The target is an SRPBCC domain-containing protein from Pinibacter.

Target sequence: METELSIERSLSLPATKDNVWQALTDPDFTRQYMFNCDVITDWQEGSMVLWVGRYAGYEAFQKGLVMKCVPCKELKYSFFDPYYECEDELRNYVHVSYKLEEEDHSTKLVTTIDNFGANYNRYSQVKHSWDEEVLPGLESLFK

Starting binder sequence: QPLPFSRNMREFVKDIIRALIKYAKNEKDSDDGDDDDFDFKEIVEELEEIFERYLNSDDDDENFSYLISDVIDVLEEFKELKYKRKQ

In silico complex, binder last:
Amino acid sequence: METELSIERSLSLPATKDNVWQALTDPDFTRQYMFNCDVITDWQEGSMVLWVGRYAGYEAFQKGLVMKCVPCKELKYSFFDPYYECEDELRNYVHVSYKLEEEDHSTKLVTTIDNFGANYNRYSQVKHSWDEEVLPGLESLFK
Amino acid sequence: QPLPFSRNMREFVKDIIRALIKYAKNEKDSDDGDDDDFDFKEIVEELEEIFERYLNSDDDDENFSYLISDVIDVLEEFKELKYKRKQ
């Protein structure tokens, strides 16, 4: 059994690449589908990306690094949630990727989350949150 | 389920708070030409005061919980102010 875990989903959004990009990078939009968390960053490669908010009575503080930022084409960052991991080490960061492709009157958004290693529990939790909350919320912004 | 914050967890969150203050200062500087709203200065001052108060107190779970709650409350206030500006 291969131990490399990943989540890949594809959405077709009835919006321009610019509008989709705004939804991925602007805290006014991220709080609507990312568990009420503002994204706080300058989106420069190598900079910290912070996620801060309050969701369901819990304070959320997560961080990562911007790994790739090509406006309206590709966004990649690392992500660490300290509530489930005690050690702030690179092996405990997952990688979140977005790729945007222009379609007729829509944008194809391919999302990938990987670098779980053999941590099936983290993979299962992230998969559930992504499928049940994040992606449906993101779609709802454009419908 | 997590117990109250471990020492490594506390340091992780403190690093985030320092970065928030840094980004809030950069946001204020970028908006120097926006004269209708100087709340960025107050938000930076509140975050710095909250963080300094915590650093001058015992580093325990109760005081850390106050730090977290106070920081989030200030950010919620900041979010409301940004929302009103865009309306």
């Amino acid at each position: 059994m291969e131990t490399e875990l990943s989540i890949e989903r594809s959405l077709s959004l009835p919006a321009t690449k610019d509008n989709v990009w705004q939804a991925l990078t602007d805290p006014d939009f991220t709080r609507q589908y990312m568990f009420n968390c503002d994204v706080i960053t300058d989106w420069q490669e190598g900079s910290m990306v912070l996620w801060v908010g309050r969701y369901a009575g819990y304070e959320a503080f997560q961080k990562g690094l911007v790994m790739k930022c090509v406006p309206c084409k590709e966004l990649k960052y690392s992500f660490f949630d300290p509530y489930y991991e005690c050690e702030d080490e690179l092996r405990n960061y997952v990688h979140v990727s977005y790729k945007l492709e222009e379609e007729d009157h829509s944008t194809k958004l391919v999302t990938t989350i990987d670098n779980f290693g053999a941590n099936y529990n983290r993979y299962s939790q992230v998969k559930h949150s992504w499928d049940e909350e994040v992606l449906p919320g993101l779609e709802s912004l454009f419908k | 389920q997590p117990l109250p914050f471990s020492r490594n967890m506390r340091e992780f969150v403190k690093d985030i708070i320092r970065a928030l203050i840094k980004y809030a200062k950069n946001e204020k500087d970028s908006d120097d030409g926006d004269d209708d709203d100087f709340d960025f200065k107050e938000i930076v001052e509140e975050l710095e005061e909250i963080f300094e108060r915590y650093l001058n107190s015992d580093d325990d779970d109760e005081n850390f919980s106050y730090l977290i709650s106070d920081v989030i409350d200030v950010l919620e206030e900041f979010k409301e102010l940004k929302y009103k500006r865009k309306q």

All structures and outcomes described here were computed, not measured, with each design judged at its predicted interface.

The first round made the replacement L75V in helix 3 of the binder. The starting design could not be placed reliably on the target, so L75 had no known partners. Predicted affinity was higher, and the variant became the running best. The binder now settled into a defined position, with V75 against the target's I40 and V52. The shorter side chain may have let the helix sit closer to these hydrophobic strand residues.

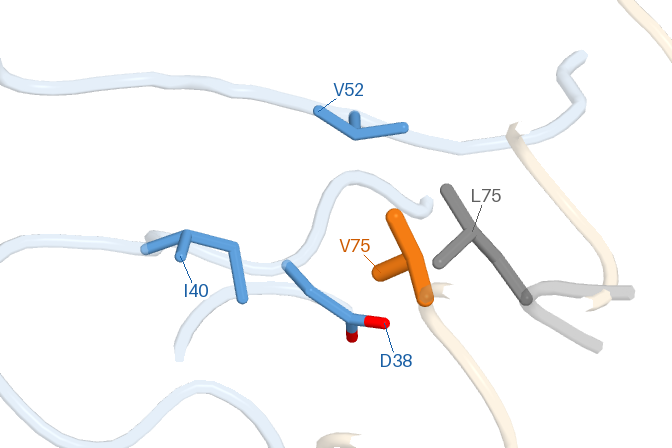
L75V with target residues D38, I40 and V52, showing the old side chain in gray, the new one in orange and the target's residues in blue. The close-ups each come from a single predicted structure, whose polar contacts are dashed; a bond that most other predictions lack is treated as absent in the text.

Round 2 tried P4L at a binder loop position that had no consistent contact with the target. Predicted affinity was essentially unchanged, and proline stayed. Leucine found no partner either. The binder's L3 lost touch with target Y83, and its D73 lost a salt bridge to target R54, suggesting that neither contact was essential.

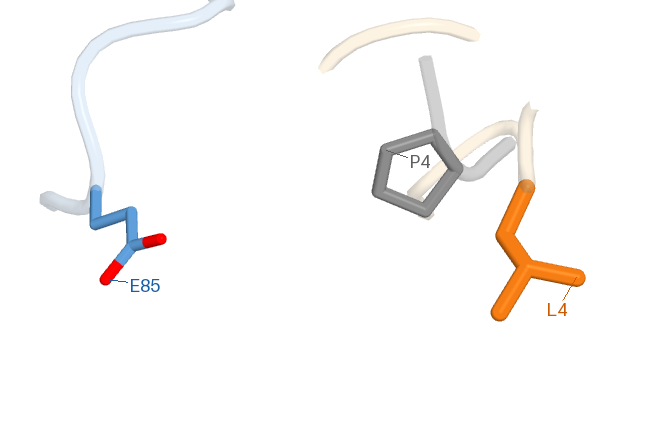
P4L with target residue E85.

Next came L20E in helix 1, where the binder's leucine lay against target I40 and L50. The result was a large predicted loss, and the replacement was dropped. The variant no longer had a reliable placement. Burying a carboxylate against hydrocarbon side chains strips away its water without supplying a polar partner, which probably explains the loss.

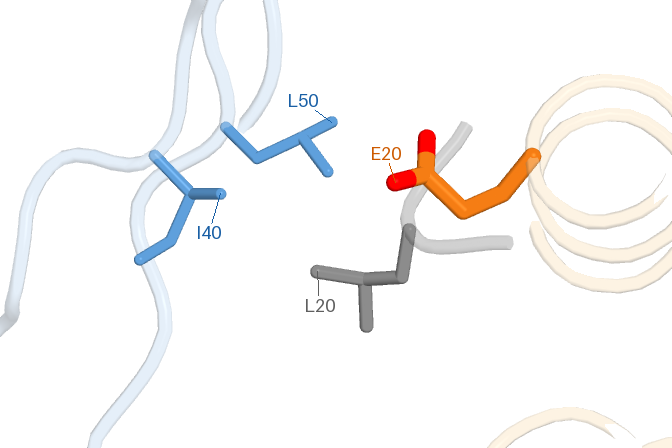
L20E, laid onto the earlier design's pose, with target residues I40 and L50.

In round 4, L3W enlarged a binder loop residue that rested on target Y83. The modelled interaction was about as strong as before, so leucine was retained. Tryptophan lay against target E59 instead. The flexible end of the chain seemed able to trade one partner for another at little cost or benefit.

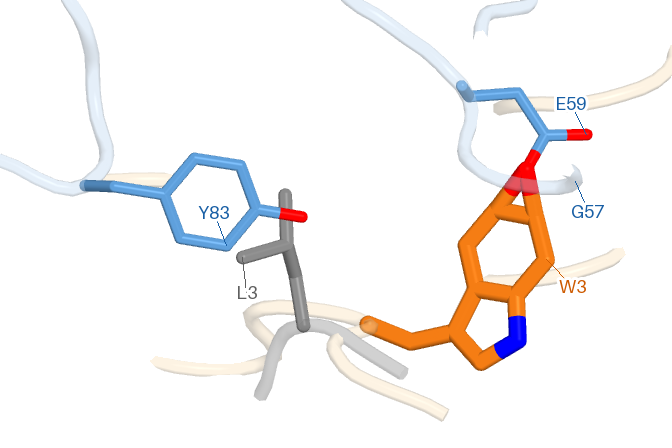
L3W with target residues G57, E59 and Y83.

Round 5 introduced Y23R in helix 1. The binder's tyrosine had touched target I40, T41 and D42 and hydrogen-bonded to the backbone of M48. Predicted affinity fell sharply, and the running best stood. With arginine, the binder could not be positioned with any certainty. Although a positive charge might seem to suit D42, the site probably depended on a flat ring holding its hydroxyl toward the target's backbone.

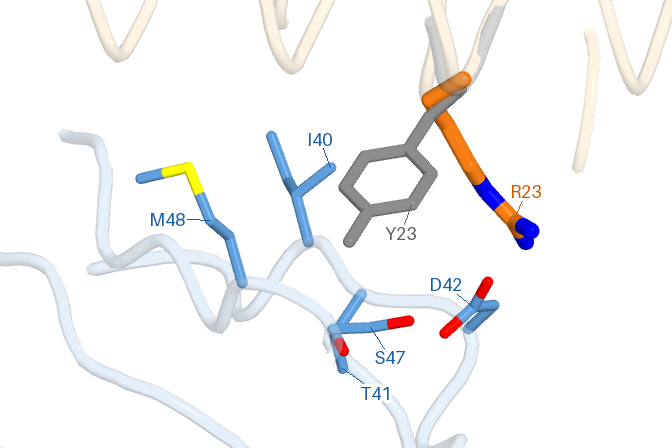
Y23R with target residues I40, T41, D42, S47 and M48.

Round 6 returned to the binder's unpartnered loop proline with P4K. There was no real predicted gain or loss, and the replacement was not kept. Lysine formed no lasting contact, even with the target's acidic E85 in the vicinity. Together with P4L, this suggested that the position contributed little to the interface.

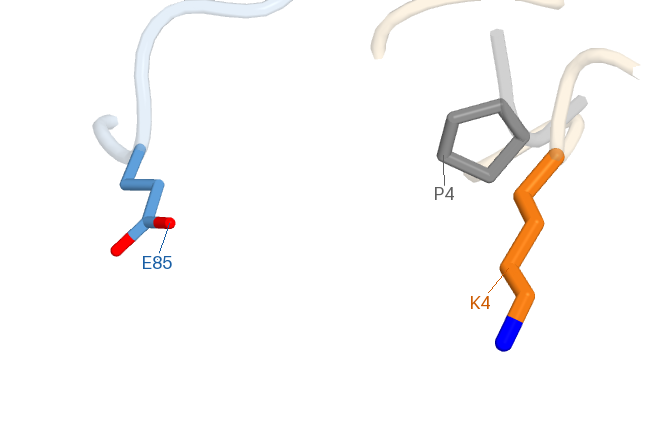
P4K with target residue E85.

Round 7 combined L3V and Y83R. The binder's L3 had touched target Y83, while the binder's own Y83, in helix 3, had lain against target D26 and P27 and hydrogen-bonded to D26. Predicted affinity held about level, and neither replacement was adopted. V3 kept the contact with the target's tyrosine, but R83 only grazed target D28. The binder's tyrosine may have been dispensable, although opposing effects of the two replacements could not be excluded.

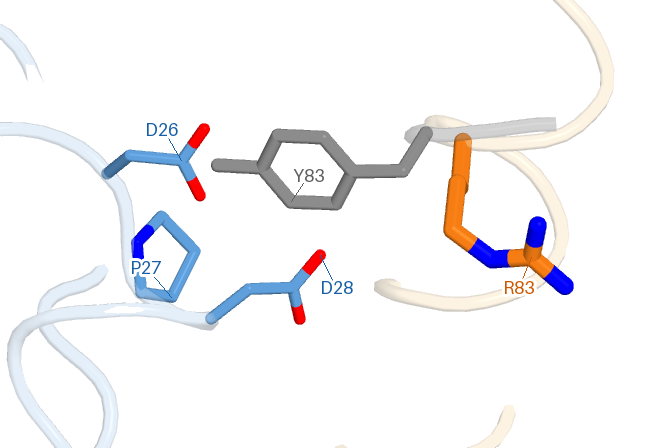
Y83R with target residues D26, P27 and D28.

The replacement in round 8 was D15S, in helix 1. The binder's aspartate formed a salt bridge with target K63 but also sat near the like-charged D88. The modelled interaction hardly changed, and aspartate remained. Serine hydrogen-bonded to K63, while binder P4 picked up target Y83 and binder K79 picked up target R31. Removing the charge plausibly gave up an attraction and a repulsion of similar size.

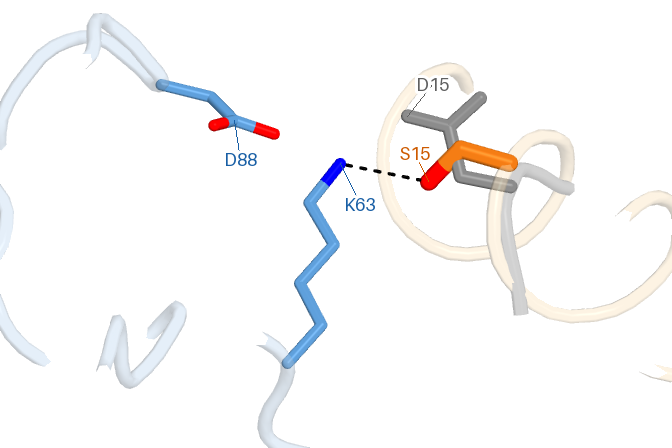
D15S with target residues K63 and D88.

Round 9 tested I68K in helix 3, where the binder's isoleucine contacted target E59 and F61. This brought a predicted gain, and K68 joined V75 in the running best. Lysine touched the same residues. Its methylene chain could still cover the aromatic ring, and its positive tip may have suited the acidic surroundings better, though no salt bridge appeared.

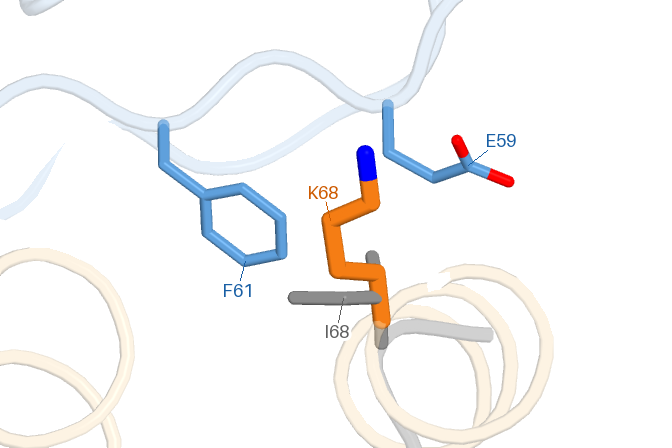
I68K with target residues E59 and F61.

One turn along the same helix, round 10 made I72Y. The binder's isoleucine had sat against target R54, E59 and F61. The modelled interaction got weaker, and the replacement was set aside. Tyrosine contacted G53, R54 and E59 but not F61. Target R54 also lost its hydrogen bond from binder S69 and its salt bridge with binder D73, and binder K79 left target P27. In this design, the ring may have disturbed more than it added.

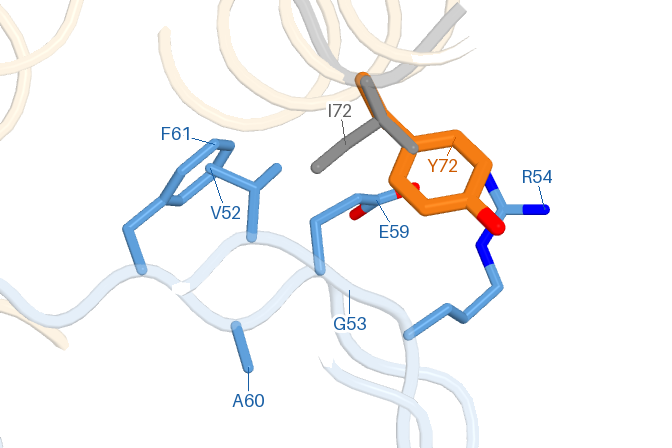
I72Y with target residues V52, G53, R54, E59, A60 and F61.

Round 11 made E27F at a helix 1 position with no regular partner on the target. Predicted affinity was lower, so the binder kept its glutamate. Phenylalanine did not engage the target either, and the contacts offered no explanation for the loss.

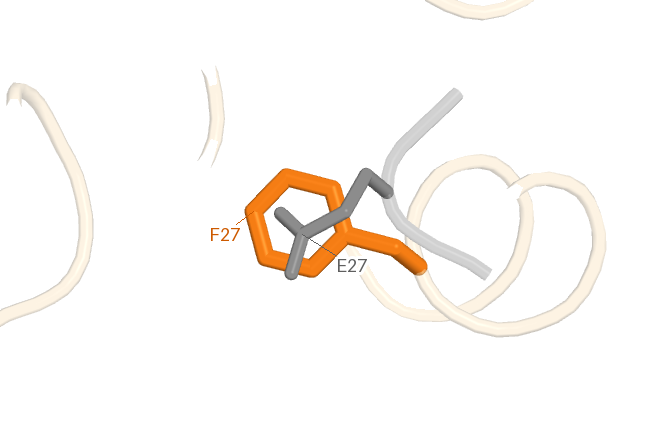
E27F, with no target residue close enough to be drawn.

In round 12, F12L changed a helix 1 residue of the binder that was surrounded by target F61, Q62, K63, F80 and P82. The modelled interaction got stronger, and L12 entered the running best. Leucine kept those neighbors except F80. Binder N8 now lay against target F80 and P82 and hydrogen-bonded to the backbone of C86, while binder D15 and I16 no longer pressed against K63. A smaller side chain probably let the start of the helix settle closer to the target's loop.

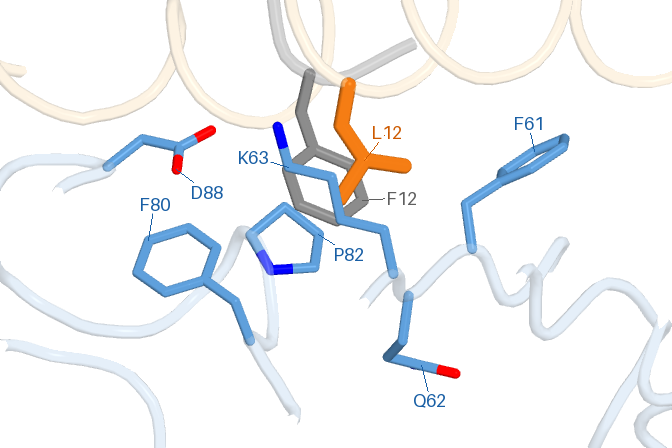
F12L with target residues F61, Q62, K63, F80, P82 and D88.

Round 13 paired Y23D with F78W. Binder Y23 still touched target I40, T41 and D42 and bonded to the M48 backbone, and binder F78, in helix 3, also leaned on I40. Predicted affinity was far lower, and both were discarded. No dependable placement remained. Losing the tyrosine was a plausible cause, given Y23R, and aspartate would also have brought a negative charge near D42. Crowding by tryptophan could have contributed, but it was never tested alone.

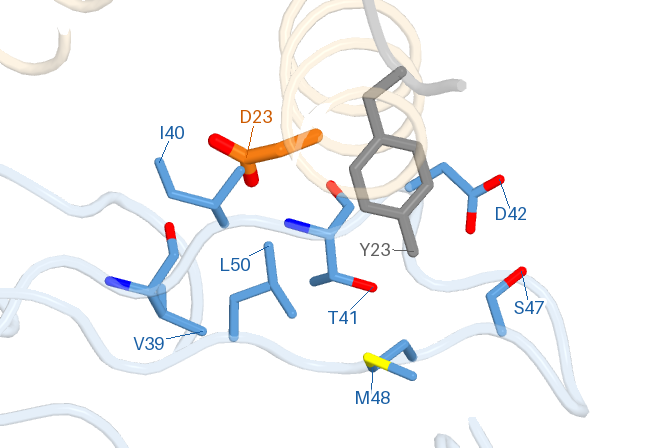
Y23D, laid onto the earlier design's pose, with target residues V39, I40, T41, D42, S47, M48 and L50.

Round 14 applied L12V and I72Y together. Binder L12 had contacted target F61, Q62, K63 and P82, and binder I72 had contacted V52, R54, E59 and F61. The pair produced a predicted gain, and both went into the running best. Valine kept leucine's partners and added F80, tyrosine lay against G53, R54 and E59, and binder R7 gained a salt bridge to target E87. Meanwhile binder K68 left E59, and binder S69 and D73 again lost their bonds to R54.

I72Y alone had given a predicted loss when position 12 was phenylalanine. Valine may have outweighed that cost, or it may have shifted the fit so that tyrosine was better accommodated. Without a test of L12V alone, the credit belonged to the pair.

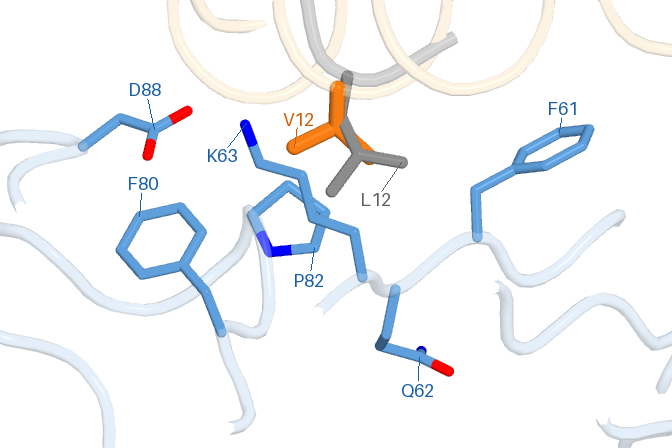
L12V with target residues F61, Q62, K63, F80, P82 and D88.

Round 15 brought together L20M and E27F, both in helix 1. Binder L20 at this stage touched target L50, and E27 still had no partner. A predicted loss followed, and neither was carried forward. Methionine reached both I40 and L50, binder K79 also reached I40, and F27 stayed out of contact. Added contacts thus did not guarantee a predicted gain. Since E27F alone had lowered predicted affinity, methionine was not necessarily at fault.

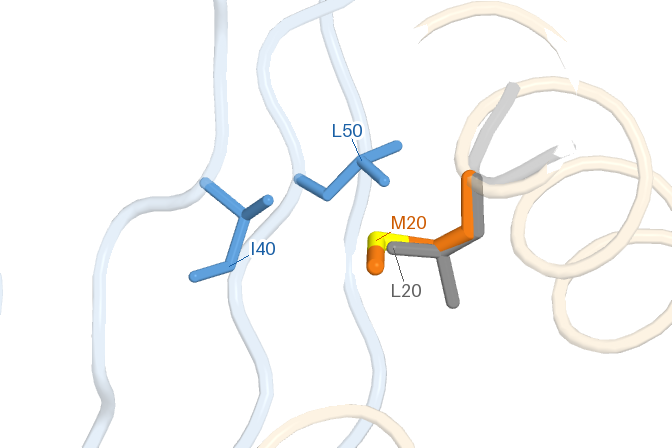
L20M with target residues I40 and L50.

Round 16 reversed a charge in helix 3 with K79D. The binder's lysine lay along target P27 and D38 and formed a salt bridge with D38, despite the positive R31 nearby. The modelled interaction became much weaker, and lysine was kept. Aspartate made no stable contact, and the binder shifted. On helix 1, N8 lost target F80, M9 lost F61 and V12 lost Q62. A short, negative side chain facing D38 probably unseated an anchor, with effects across the interface.

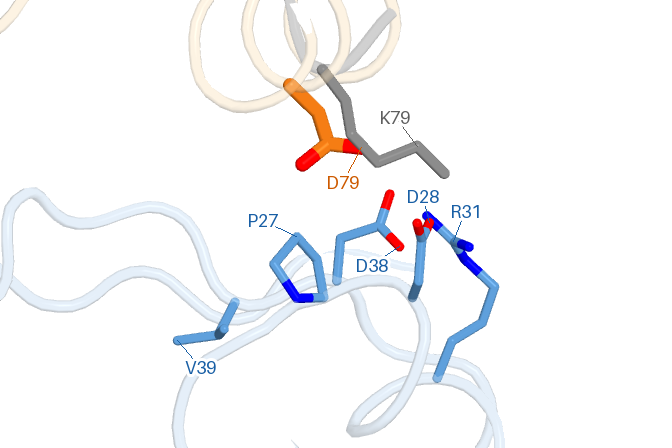
K79D with target residues P27, D28, R31, D38 and V39.

In round 17, D31A replaced a binder loop residue that had no persistent contact with the target. Predicted affinity stayed about the same, as did the running best. Alanine was equally uninvolved. The salt bridge between binder R7 and target E87 disappeared, which suggested that it carried little weight.

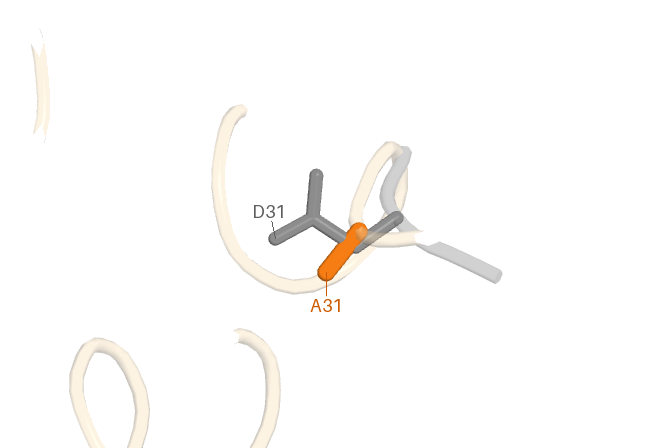
D31A, with no target residue close enough to be drawn.

Round 18 tried D58P at another binder loop position that did not engage the target. It made no appreciable difference to the modelled interaction and was not taken up. Proline also made no contact, and the loop apparently tolerated its more restricted backbone.

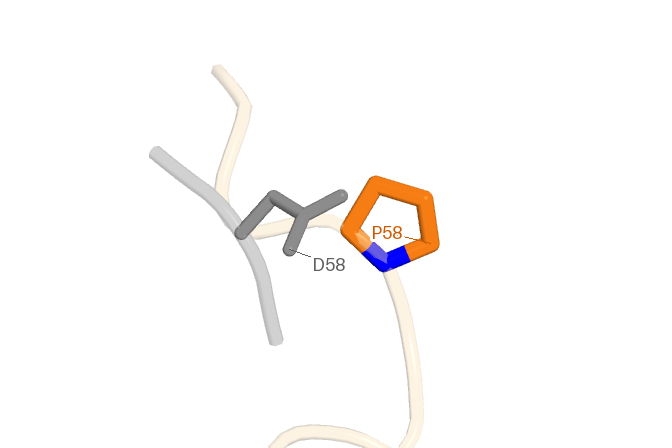
D58P, with no target residue close enough to be drawn.

Round 19 made E11Q in helix 1, where the binder's glutamate only brushed target D88. Predicted affinity was much as before, and glutamate stayed. Glutamine lightly touched K63 and D88, and binder D15 came to rest against K63. Any repulsion relieved at such a marginal contact was probably small.

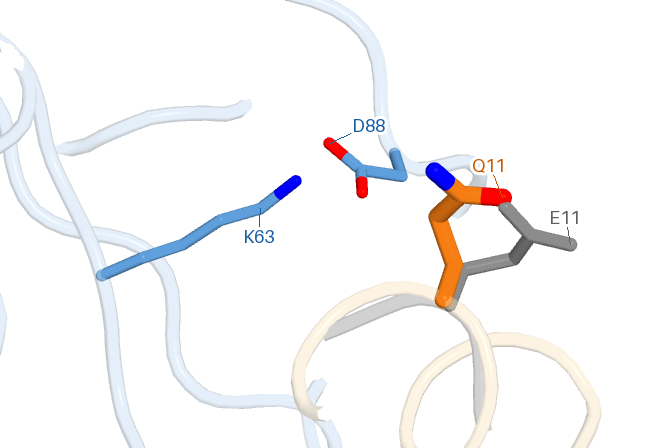
E11Q with target residues K63 and D88.

The best design overall came from round 14. It differed from the start by F12V, I68K, I72Y and L75V, and had a far higher predicted affinity and a confidently modelled interface.

Final binder sequence: QPLPFSRNMREVVKDIIRALIKYAKNEKDSDDGDDDDFDFKEIVEELEEIFERYLNSDDDDENFSYLKSDVYDVVEEFKELKYKRKQ

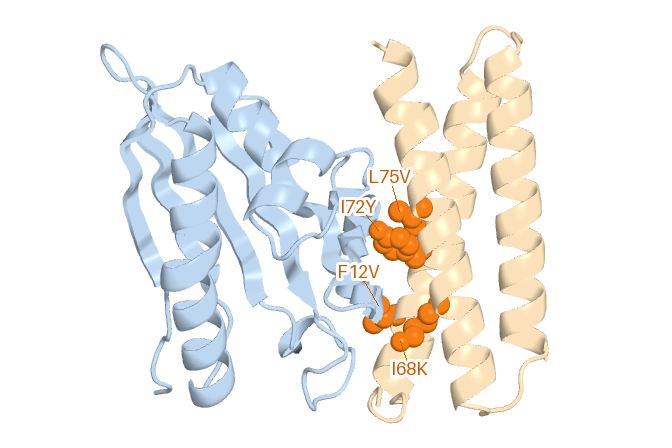
The whole final complex, with the target in pale blue, the binder in pale orange and the side chains that differ from the start as orange spheres.

The predictions favored a binder that laid helices 1 and 3 across the target's exposed, largely hydrophobic strands. Target F61 was the hub, covered by binder M9, V12, V13, I16, K68 and V71. Binder I16, A19 and L20 covered target L50, while V75 met V52 and F78 met I40. Compact hydrophobic side chains were favored at binder positions 12 and 75, and position 20 was best left as leucine. Tyrosine at 72, against target G53, R54 and E59, was supported only in combination with V12.

Around this core, the predictions favored a tyrosine at binder position 23 to reach the target's M48 backbone, a lysine at 79 to pair with D38, and a lysine at 68 beside F61. Binder N8 added hydrogen bonds to the backbone of target Y84 and C86, and binder E76 paired with target R31, though neither was tested by replacement. The models argued against a negative charge at binder positions 20 or 79, a charged residue in place of Y23, and phenylalanine at 27. The replacements tried at binder positions 3, 4, 11, 15, 31, 58 and 83 offered little predicted benefit, leaving close hydrophobic fit and a few well-placed polar anchors as the features most worth preserving.